# Side-chain swaps in a nanobody against a DinB-like protein

The target is a DinB-like domain-containing protein from unclassified Chitinophagaceae, possibly one domain of it: MPAISSKQEIIQQLQVALNETLAYCNEINDEIFFHQPETKWSIAQDIAHLTTATNSSRLAYTLPRFIVRLYAGKPNRPSRSYDELVEKYKSKLEKGGKASGRFVPSPISPGKGKQLLLDNFSKAMDKMAAAIQNKWETNQLDKYIAPHPLLGKITLRELAYFNIYHTYHHLALIKQKTQH

The starting binder is a 125-residue nanobody: QVQLVESGGGLVQAGGSLRLSCAASGRTFSDRAMGWFRQAPGKEREFVAAISWLSKTTYYADSVKGRFTISRDNAKNTVYLQMNSLKPEDTAVYYCAAGRYFGGFLLKPSQYEYWGQGTQVTVSS

The two are predicted to dock like this:
């Protein structure tokens, strides 16, 4: 993974992850997209989960900075690198971490249509990326923190790294559901 | 055939305002992110503002946020750039551009498929 340092580089990598996911899902027929294995999420549910997680992250970037500070406090350490954050997330998953509460997608019927779900994810990512671009400077991303359900309090830089990797994580799960 | 035509440039004193328009012909406009870029002599073309198609979400360069506003009128196939509180460093040729589908946060010139001819904006001190 190339260095991801500036907010512009972060936004570019969010776009790459989004576009790869949309390109893959556009090739999946609707029956496969909505098929729910007995013990796993459907692909539709993976996309709905990504949308919820992205919109949840977006809130941290849209709030006034003083509110973010009042709610979560100040960081007590530097931001992790992209690779360090990814390793911490993978460790949490290996120890049984999983989506809970509002992050568990409801069953999704085919009547919603594949394109609506993909559009909703695209809109969530677009709005989060715009909030980062318009409301934050690159250096400020290291000076504010937000809570994450699995990672605890992480910097807004780390939260952006999480959203890049989290998209790829679920794309890999989607690919497993369409591969042998 | 896809064409983008900018208008509304000109000479203005610092602190003044201009409104740029970009009229699209053909089917370029309705499915695309639209953007404004600018280029001063001897410099690389730089991002100014973009507006996505799907969510109509707007993006701004740090140097213009709070002063510039991008908008679009899909019925007229036109994108606008309202430029307020103009500074001499805003002096440049301004280009309208159309991106690819889905690319709602297109910040780099390489992400845009079609370009206008440009309109000169000159801000005197």
């Amino acid at each position: 993974m190339p260095a991801i340092s500036s907010k512009q580089e972060i936004i570019q990598q969010l776009q790459v992850a989004l576009n790869e996911t949309l390109a893959y899902c556009n090739e999946i027929n609707d029956e496969i997209f909505f098929h729910q294995p007995e013990t796993k999420w459907s692909i539709a549910q993976d996309i709905a989960h990504l949308t919820t997680a992205t919109n949840s992250s977006r809130l941290a970037y849209t709030l006034p900075r003083f509110i973010v500070r009042l709610y979560a406090g100040k960081p007590n350490r530097p931001s992790r690198s992209y690779d360090e954050l990814v390793e911490k997330y993978k460790s949490k998953l290996e120890k049984g971490g999983k989506a809970s509460g509002r992050f568990v997608p409801s069953p999704i019927s085919p009547g919603k249509g594949k394109q609506l779900l993909l559009d909703n994810f695209s809109k969530a990512m677009d709005k989060m990326a715009a909030a980062i671009q318009n409301k934050w400077e690159t250096n400020q991303l290291d000076k504010y923190i937000a809570p994450h359900p699995l990672l605890g309090k992480i910097t807004l830089r780390e939260l952006a790294y999480f959203n890049i990797y989290h998209t790829y994580h679920h794309l890999a799960l989607i690919k497993q559901k369409t591969q042998h | 055939q896809v064409q983008l035509v900018e208008s509304g440039g000109g000479l203005v004193q610092a602190g003044g305002s201009l409104r740029l328009s970009c009229a699209a012909s053909g089917r370029t406009f309705s499915d695309r992110a639209m953007g404004w870029f600018r280029q001063a002599p001897g410099k690389e073309r730089e991002f100014v503002a973009a507006i996505s198609w799907l969510s109509k979400t707007t993006y701004y360069a740090d140097s213009v946020k709070g002063r510039f506003t991008i908008s679009r009128d899909n019925a007229k196939n036109t994108v606008y750039l309202q430029m307020n509180s103009l500074k001499p460093e805003d002096t440049a040729v301004y280009y309208c551009a159309a991106g690819r589908y889905f690319g709602g946060f297109l910040l780099k010139p390489s992400q845009y498929e079609y370009w206008g001819q440009g309109t000169q904006v000159t801000v005197s001190s």

Numbering runs sequentially along each chain, not by an antibody scheme. The site is helical, spanning target residues from Lys7 to Asn19 and from Asp119 to Asn134. The nanobody's CDR2 loop meets the latter stretch, CDR3 lies mainly against the former, and framework residues add polar contacts.

All structures here are predictions, and every binding verdict is calculated from them rather than measured. Each mutant is made from and compared with the template, the best design so far, which stays until a mutant beats it. Swaps always refer to nanobody residues.

## Leucine 106 to histidine

Leu106, in CDR3, only grazes the target's Gln15. What does a polar ring do here?

Result: The mutant comes out far behind in the prediction, with no dependable binding arrangement. So light a contact does not explain the drop; leucine may help shape the loop.

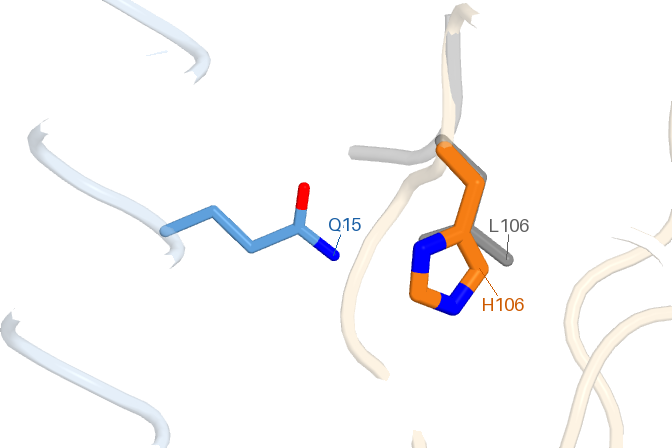
Leucine 106 to histidine, overlaid on the template's pose near target Gln15, with the old side chain gray, the new one orange and target residues blue. Only one of the repeated predictions is pictured each time, with dashes for its possible hydrogen bonds; the text goes by what most predictions agree on, which may be fewer bonds.

## Serine 52 to phenylalanine, tyrosine 59 to histidine

In CDR2, Ser52 hydrogen-bonds to the target's Asp126. Tyr59 bonds to that residue's backbone and rests against Ala129, Ala130 and Gln133. How do two new rings fare?

Result: The modelled interaction gets much weaker, and its geometry is uncertain. Phenylalanine cannot supply serine's hydrogen bond, and histidine offers the alanines less nonpolar surface. Either could be responsible.

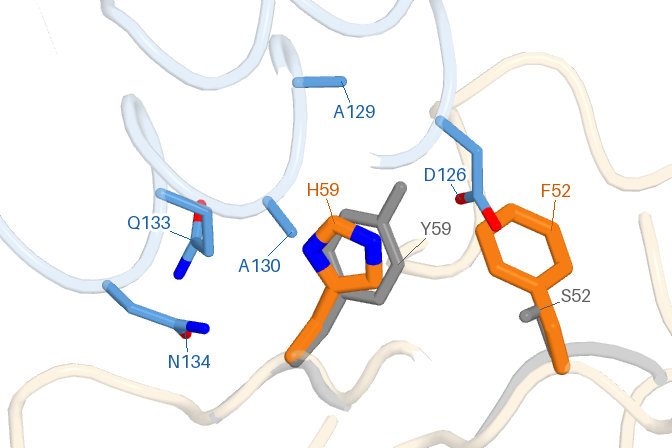
Serine 52 to phenylalanine and tyrosine 59 to histidine, overlaid on the template's pose near target Asp126, Ala129 and Ala130.

## Leucine 54 to isoleucine, serine 55 to threonine, threonine 57 to isoleucine

Within CDR2, Leu54 touches the target's Asp119 and Lys123, Ser55 touches Lys123 and hydrogen-bonds to Asp126, and Thr57 leans on Asp126. What follows from three modest swaps?

Result: The predicted effect is strongly negative, leaving no reliable complex. Each swap adds bulk or moves a branch toward the backbone, which might crowd the loop.

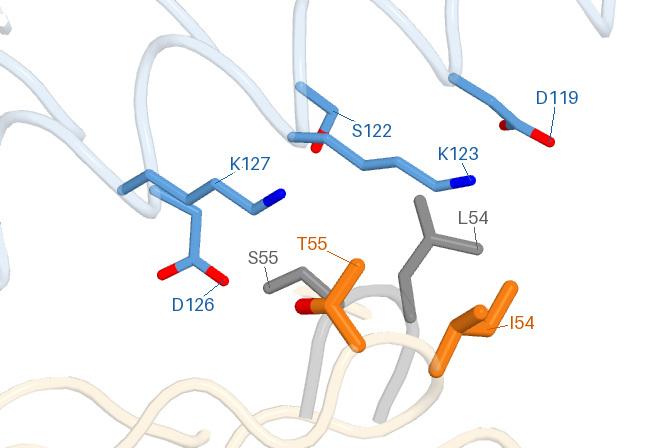
Leucine 54 to isoleucine and serine 55 to threonine, overlaid on the template's pose near target Asp119, Lys123 and Asp126.

## Threonine 58 to aspartate, tyrosine 59 to leucine

Thr58 makes a backbone hydrogen bond to the target's Asn134, while Tyr59 covers Ala129 and Ala130. Do an acid and an aliphatic chain suit this part of CDR2?

Result: This pair scores far below the template and cannot be placed with confidence. Losing the flat ring is a plausible cause, though aspartate may contribute.

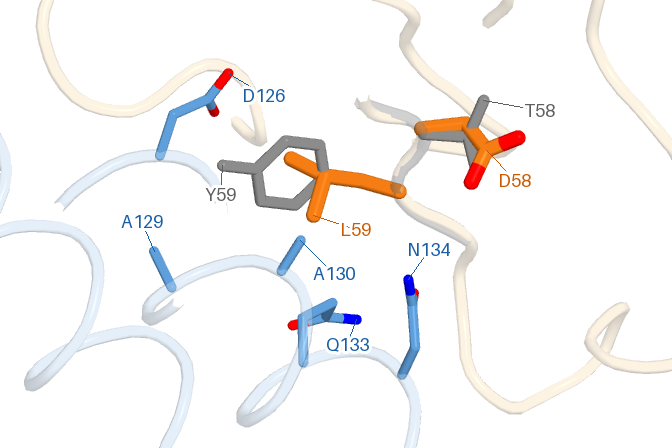
Threonine 58 to aspartate and tyrosine 59 to leucine, overlaid on the template's pose near target Ala129, Ala130 and Asn134.

## Leucine 54 to phenylalanine, phenylalanine 102 to tyrosine, leucine 107 to phenylalanine

Leu54 meets the target's Asp119 and Lys123. In CDR3, Phe102 touches target Leu22, and Leu107 touches Gln8 and Ile11. What do larger side chains bring?

Result: Together they are expected to hurt badly, and no trustworthy arrangement emerges. Rings may not fit where the leucines sit, or the hydroxyl may be unwelcome beside target Leu22.

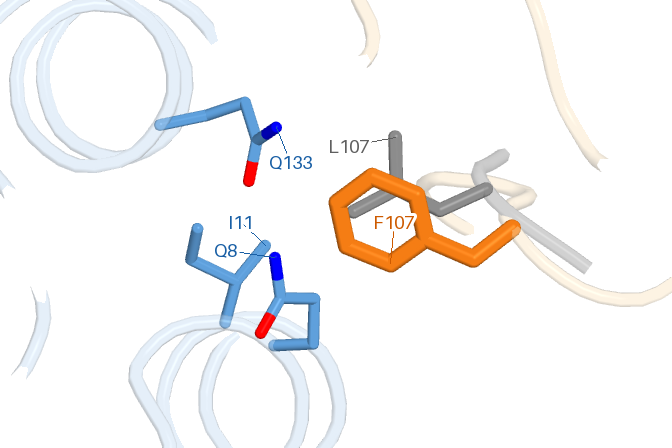
Leucine 107 to phenylalanine, with target Gln8, Ile11 and Gln133.

## Tyrosine 59 to phenylalanine

Tyr59 lies over the target's Ala129, Ala130 and Gln133 and hydrogen-bonds to the backbone of Asp126. What happens without its hydroxyl?

Result: The mutant comes out ahead in the prediction and becomes the template. Phe59 loses the hydrogen bond but touches all four residues. The alanine patch seems to favor a nonpolar ring, perhaps because the bond does not repay the cost of stripping water from the hydroxyl.

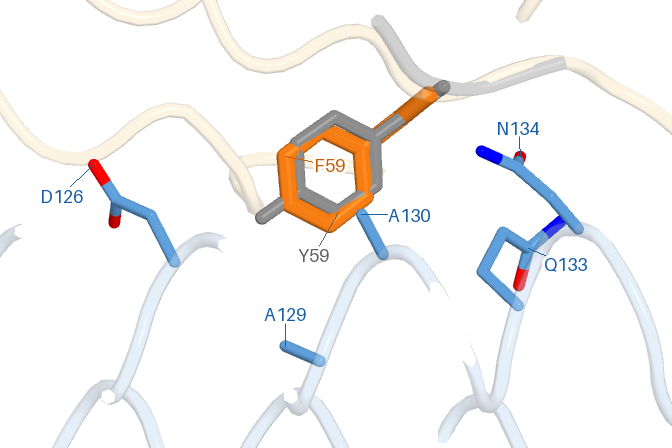
Tyrosine 59 to phenylalanine, with target Asp126, Ala129, Ala130 and Gln133.

## Tyrosine 101 to glutamine, leucine 106 to serine

In CDR3, Tyr101 contacts the target's Gln15 and Asn19, and Leu106 now rests on Gln15. Do smaller polar residues suit these amides?

Result: The modelled interaction weakens sharply, with no settled placement. Position 106 again loses its hydrophobic chain, making it a suspect, but this pair cannot separate the swaps.

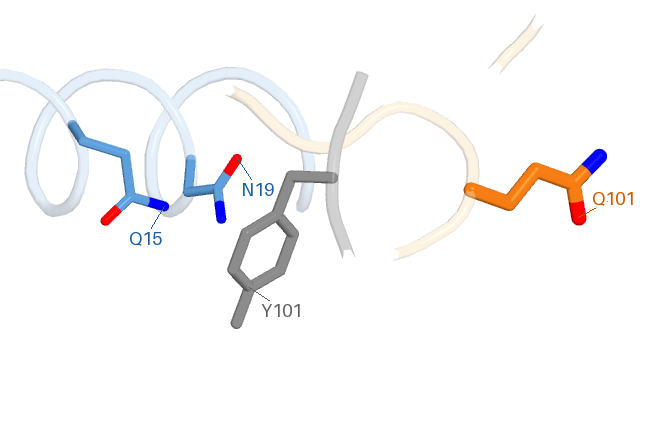
Tyrosine 101 to glutamine, overlaid on the template's pose near target Gln15 and Asn19.

## Phenylalanine 59 to aspartate, phenylalanine 102 to methionine

Phe59 spans the target's Asp126, Ala129, Ala130 and Gln133, and Phe102 touches Leu22. What is the effect of replacing both rings?

Result: The mutant scores well below the template, and its position is unreliable. Aspartate would put a charge on the alanine patch, close to the like-charged target Asp126. Methionine's share is unknown.

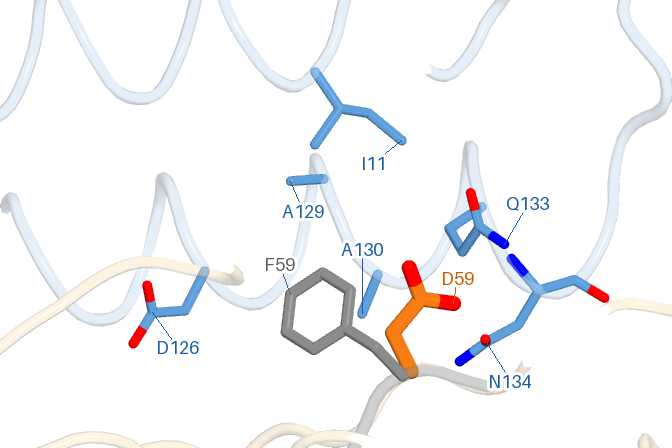
Phenylalanine 59 to aspartate, overlaid on the template's pose near target Asp126, Ala129 and Ala130.

## Serine 55 to glutamine, phenylalanine 105 to asparagine

Ser55 touches the target's Lys123. Phe105, in CDR3, reaches both helical stretches, contacting Ile11, Leu14, Gln15, Leu18, Met125, Asp126 and Ala129. How do two amides perform?

Result: The predicted effect is heavily negative, with no convincing complex. Asparagine is probably too small and polar for that largely hydrophobic groove, although glutamine could also crowd CDR2.

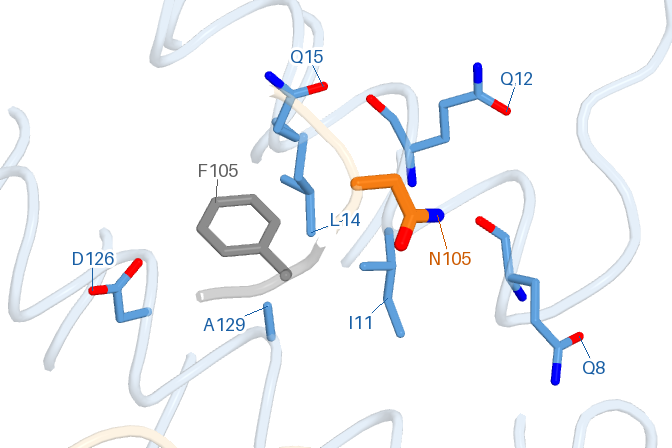
Phenylalanine 105 to asparagine, overlaid on the template's pose near target Ile11, Leu14 and Ala129.

## Threonine 57 to isoleucine

Thr57 sits against the target's Asp126 and Lys127. What does isoleucine do on its own?

Result: It falls far behind in the prediction, and the nanobody's placement becomes uncertain. Isoleucine branches like threonine but is longer, so space may be tight. This swap could suffice to explain the earlier CDR2 triple mutant.

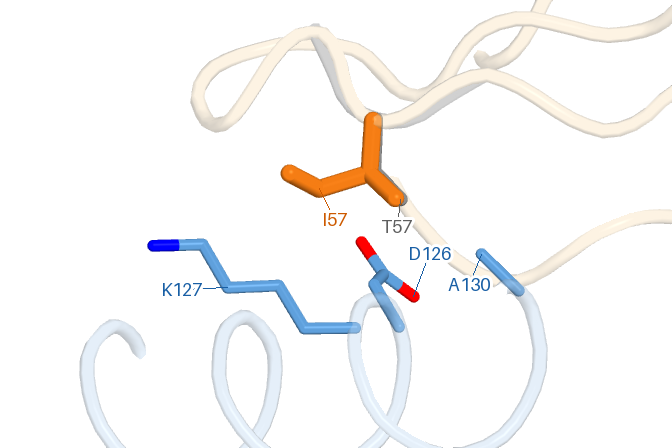
Threonine 57 to isoleucine, overlaid on the template's pose near target Asp126, Lys127 and Ala130.

## Serine 52 to aspartate, leucine 54 to phenylalanine

Ser52 hydrogen-bonds to the target's Asp126, and Leu54 touches Asp119 and Lys123. How does this mixed-charge surface receive an acid and a ring?

Result: The pair is expected to hurt greatly and yields no dependable geometry. Asp52 would replace a hydrogen bond with repulsion between acids, though Phe54 may also fit poorly.

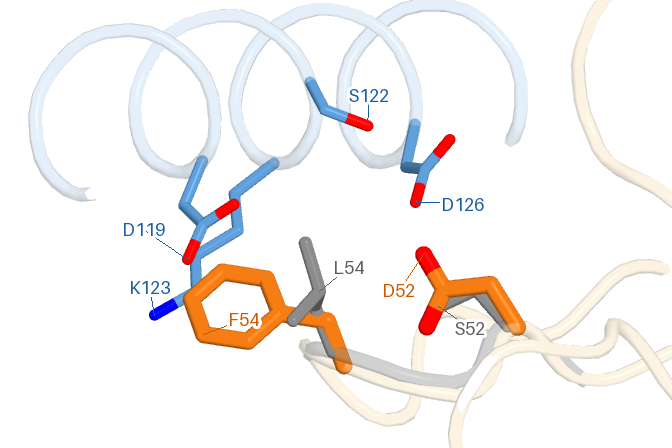
Serine 52 to aspartate and leucine 54 to phenylalanine, overlaid on the template's pose near target Asp119, Lys123 and Asp126.

## Leucine 54 to methionine, tyrosine 101 to arginine

Leu54 contacts the target's Asp119 and Lys123, while Tyr101 contacts Gln15 and Asn19. What do long, flexible chains change?

Result: The modelled interaction gets weaker. Met54 keeps only Asp119, and Arg101 finds no steady partner. The nanobody gains hydrogen bonds from Asp62 to target Gln8 and Gln133, and from the Gly104 backbone to Asn19. However, its Thr58 and Tyr60 lose their backbone bonds to target Asn134, and Phe105 leaves Leu14. The losses apparently outweigh the gains.

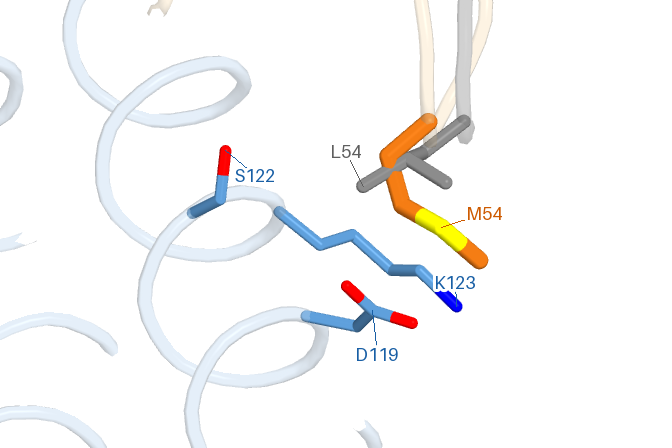
Leucine 54 to methionine, with target Asp119, Ser122 and Lys123.

## Leucine 106 to serine

Leu106 rests on the target's Gln15. How does serine fare there with Tyr101 retained?

Result: The mutant scores far below the template, without a reliable binding arrangement. Serine alone is therefore enough to account for the earlier pair's drop. With histidine also disfavored, leucine's hydrophobic bulk may support CDR3's shape.

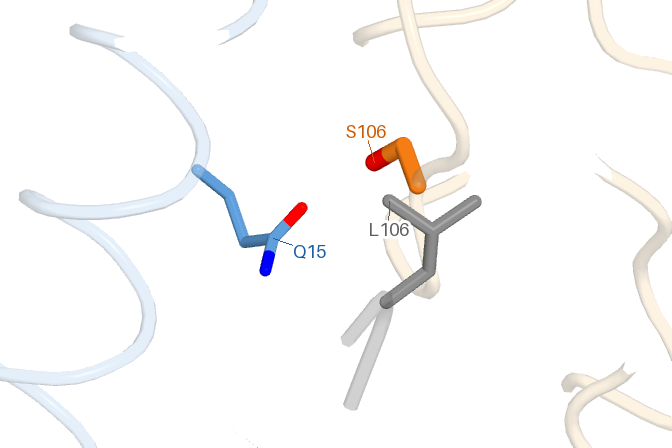
Leucine 106 to serine, with target Gln15.

## Tyrosine 101 to glutamine, lysine 108 to leucine

Tyr101 touches the target's Gln15 and Asn19. Lys108, also in CDR3, lies against target Gln12 and hydrogen-bonds to it. What comes of changing both?

Result: The predicted effect is positive, and both swaps enter the template. Gln101 has no steady target contact, while Leu108 touches Gln12 without the hydrogen bond. The nanobody's Gly104 backbone gains a bond to target Asn19, and Phe105 loses Met125. Removing tyrosine may let the loop approach Asn19, since that bond also appears with arginine, but neither swap can claim the gain alone.

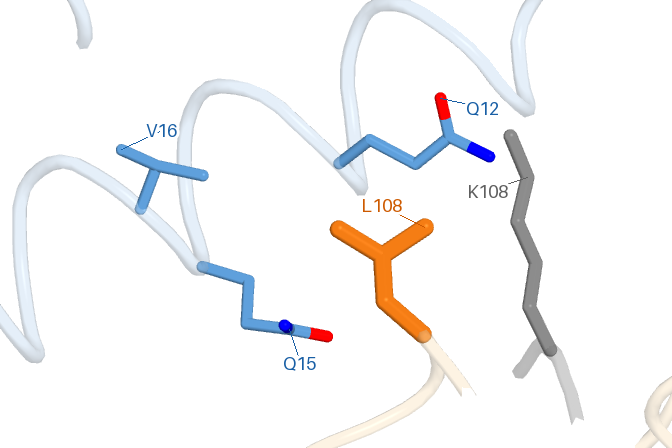
Lysine 108 to leucine, with target Gln12, Gln15 and Val16.

## Phenylalanine 59 to tryptophan

Phe59 covers the target's Asp126, Ala129, Ala130 and Gln133. What does a larger aromatic do?

Result: Tryptophan comes out far behind in the prediction. It keeps the other contacts but loses target Ala129. The nanobody's Thr58 and Tyr60 lose their backbone bonds to target Asn134, and Asp62 loses its salt bridge with target Lys7. The bigger ring probably lifts this strand off the helix.

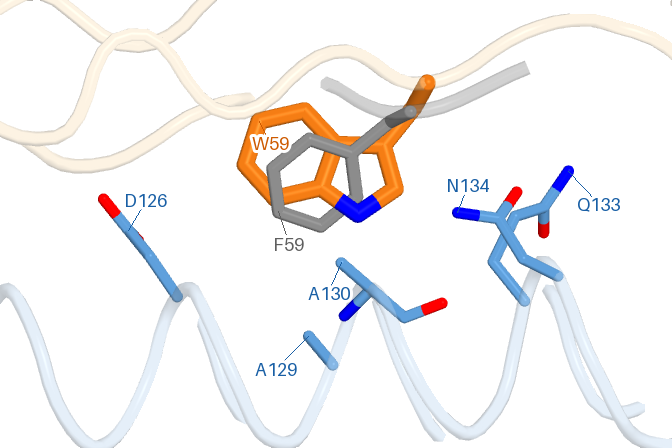
Phenylalanine 59 to tryptophan, with target Ala129, Ala130, Gln133 and Asn134.

## Threonine 57 to valine, threonine 58 to glutamate, leucine 108 to phenylalanine

Thr57 touches the target's Asp126, Thr58 bonds through its backbone to Asn134, and Leu108 touches Gln12. How does this combination compare?

Result: The modelled interaction gets stronger, and all three swaps are kept. Val57 and Glu58 preserve the old contacts, and Phe108 reaches target Gln8 as well as Gln12. Valine matches threonine's size, suggesting that isoleucine's problem is length. The broader contact of Phe108 may help, but no swap is isolated.

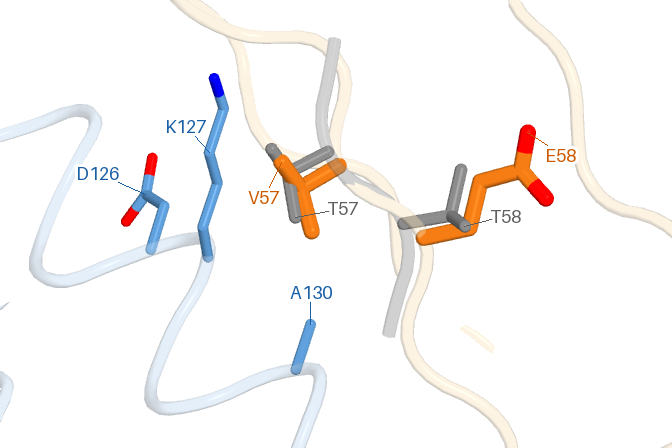
Threonine 57 to valine and threonine 58 to glutamate, with target Asp126, Lys127 and Ala130.

## The final design

This last mutant is the best overall, scoring far above the start with a confidently predicted interface: QVQLVESGGGLVQAGGSLRLSCAASGRTFSDRAMGWFRQAPGKEREFVAAISWLSKVEFYADSVKGRFTISRDNAKNTVYLQMNSLKPEDTAVYYCAAGRQFGGFLLFPSQYEYWGQGTQVTVSS

It differs from the start at Val57, Glu58, Phe59, Gln101 and Phe108.

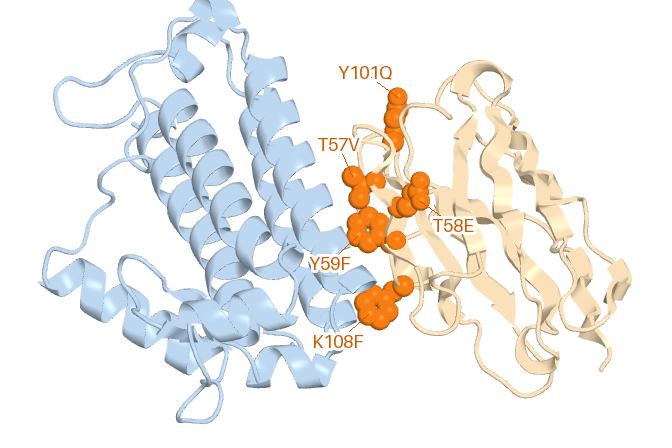
The final complex, with the target pale blue, the nanobody pale orange and the changed side chains as orange spheres.

## What this target wants from a binder

The predictions favor phenylalanine at nanobody position 59, over the target's Ala129, Ala130 and Gln133. Tyrosine does less well, and tryptophan much worse. Around target Asp126, they favor small hydrogen-bonding serines at 52 and 55 and a residue no larger than valine at 57, with Leu54 against Asp119 and Lys123. The better designs also keep backbone bonds from nanobody positions 58 and 60 to target Asn134, and the salt bridge from Asp62 to target Lys7.

In CDR3, the favored side chains are hydrophobic: Leu107 against target Gln8 and Ile11, Phe108 against Gln8 and Gln12, and Leu106 probably supporting the loop. Phe105 stays in contact, but ends up against target Gln15, Val16 and Asn19, so its exact seat is less certain. Position 101 can do without a ring.

The predictions discourage polar residues at 106 and extra bulk at 57 or 59. On evidence from combined swaps only, they also discourage acids facing target Asp126 and a small polar residue at 105.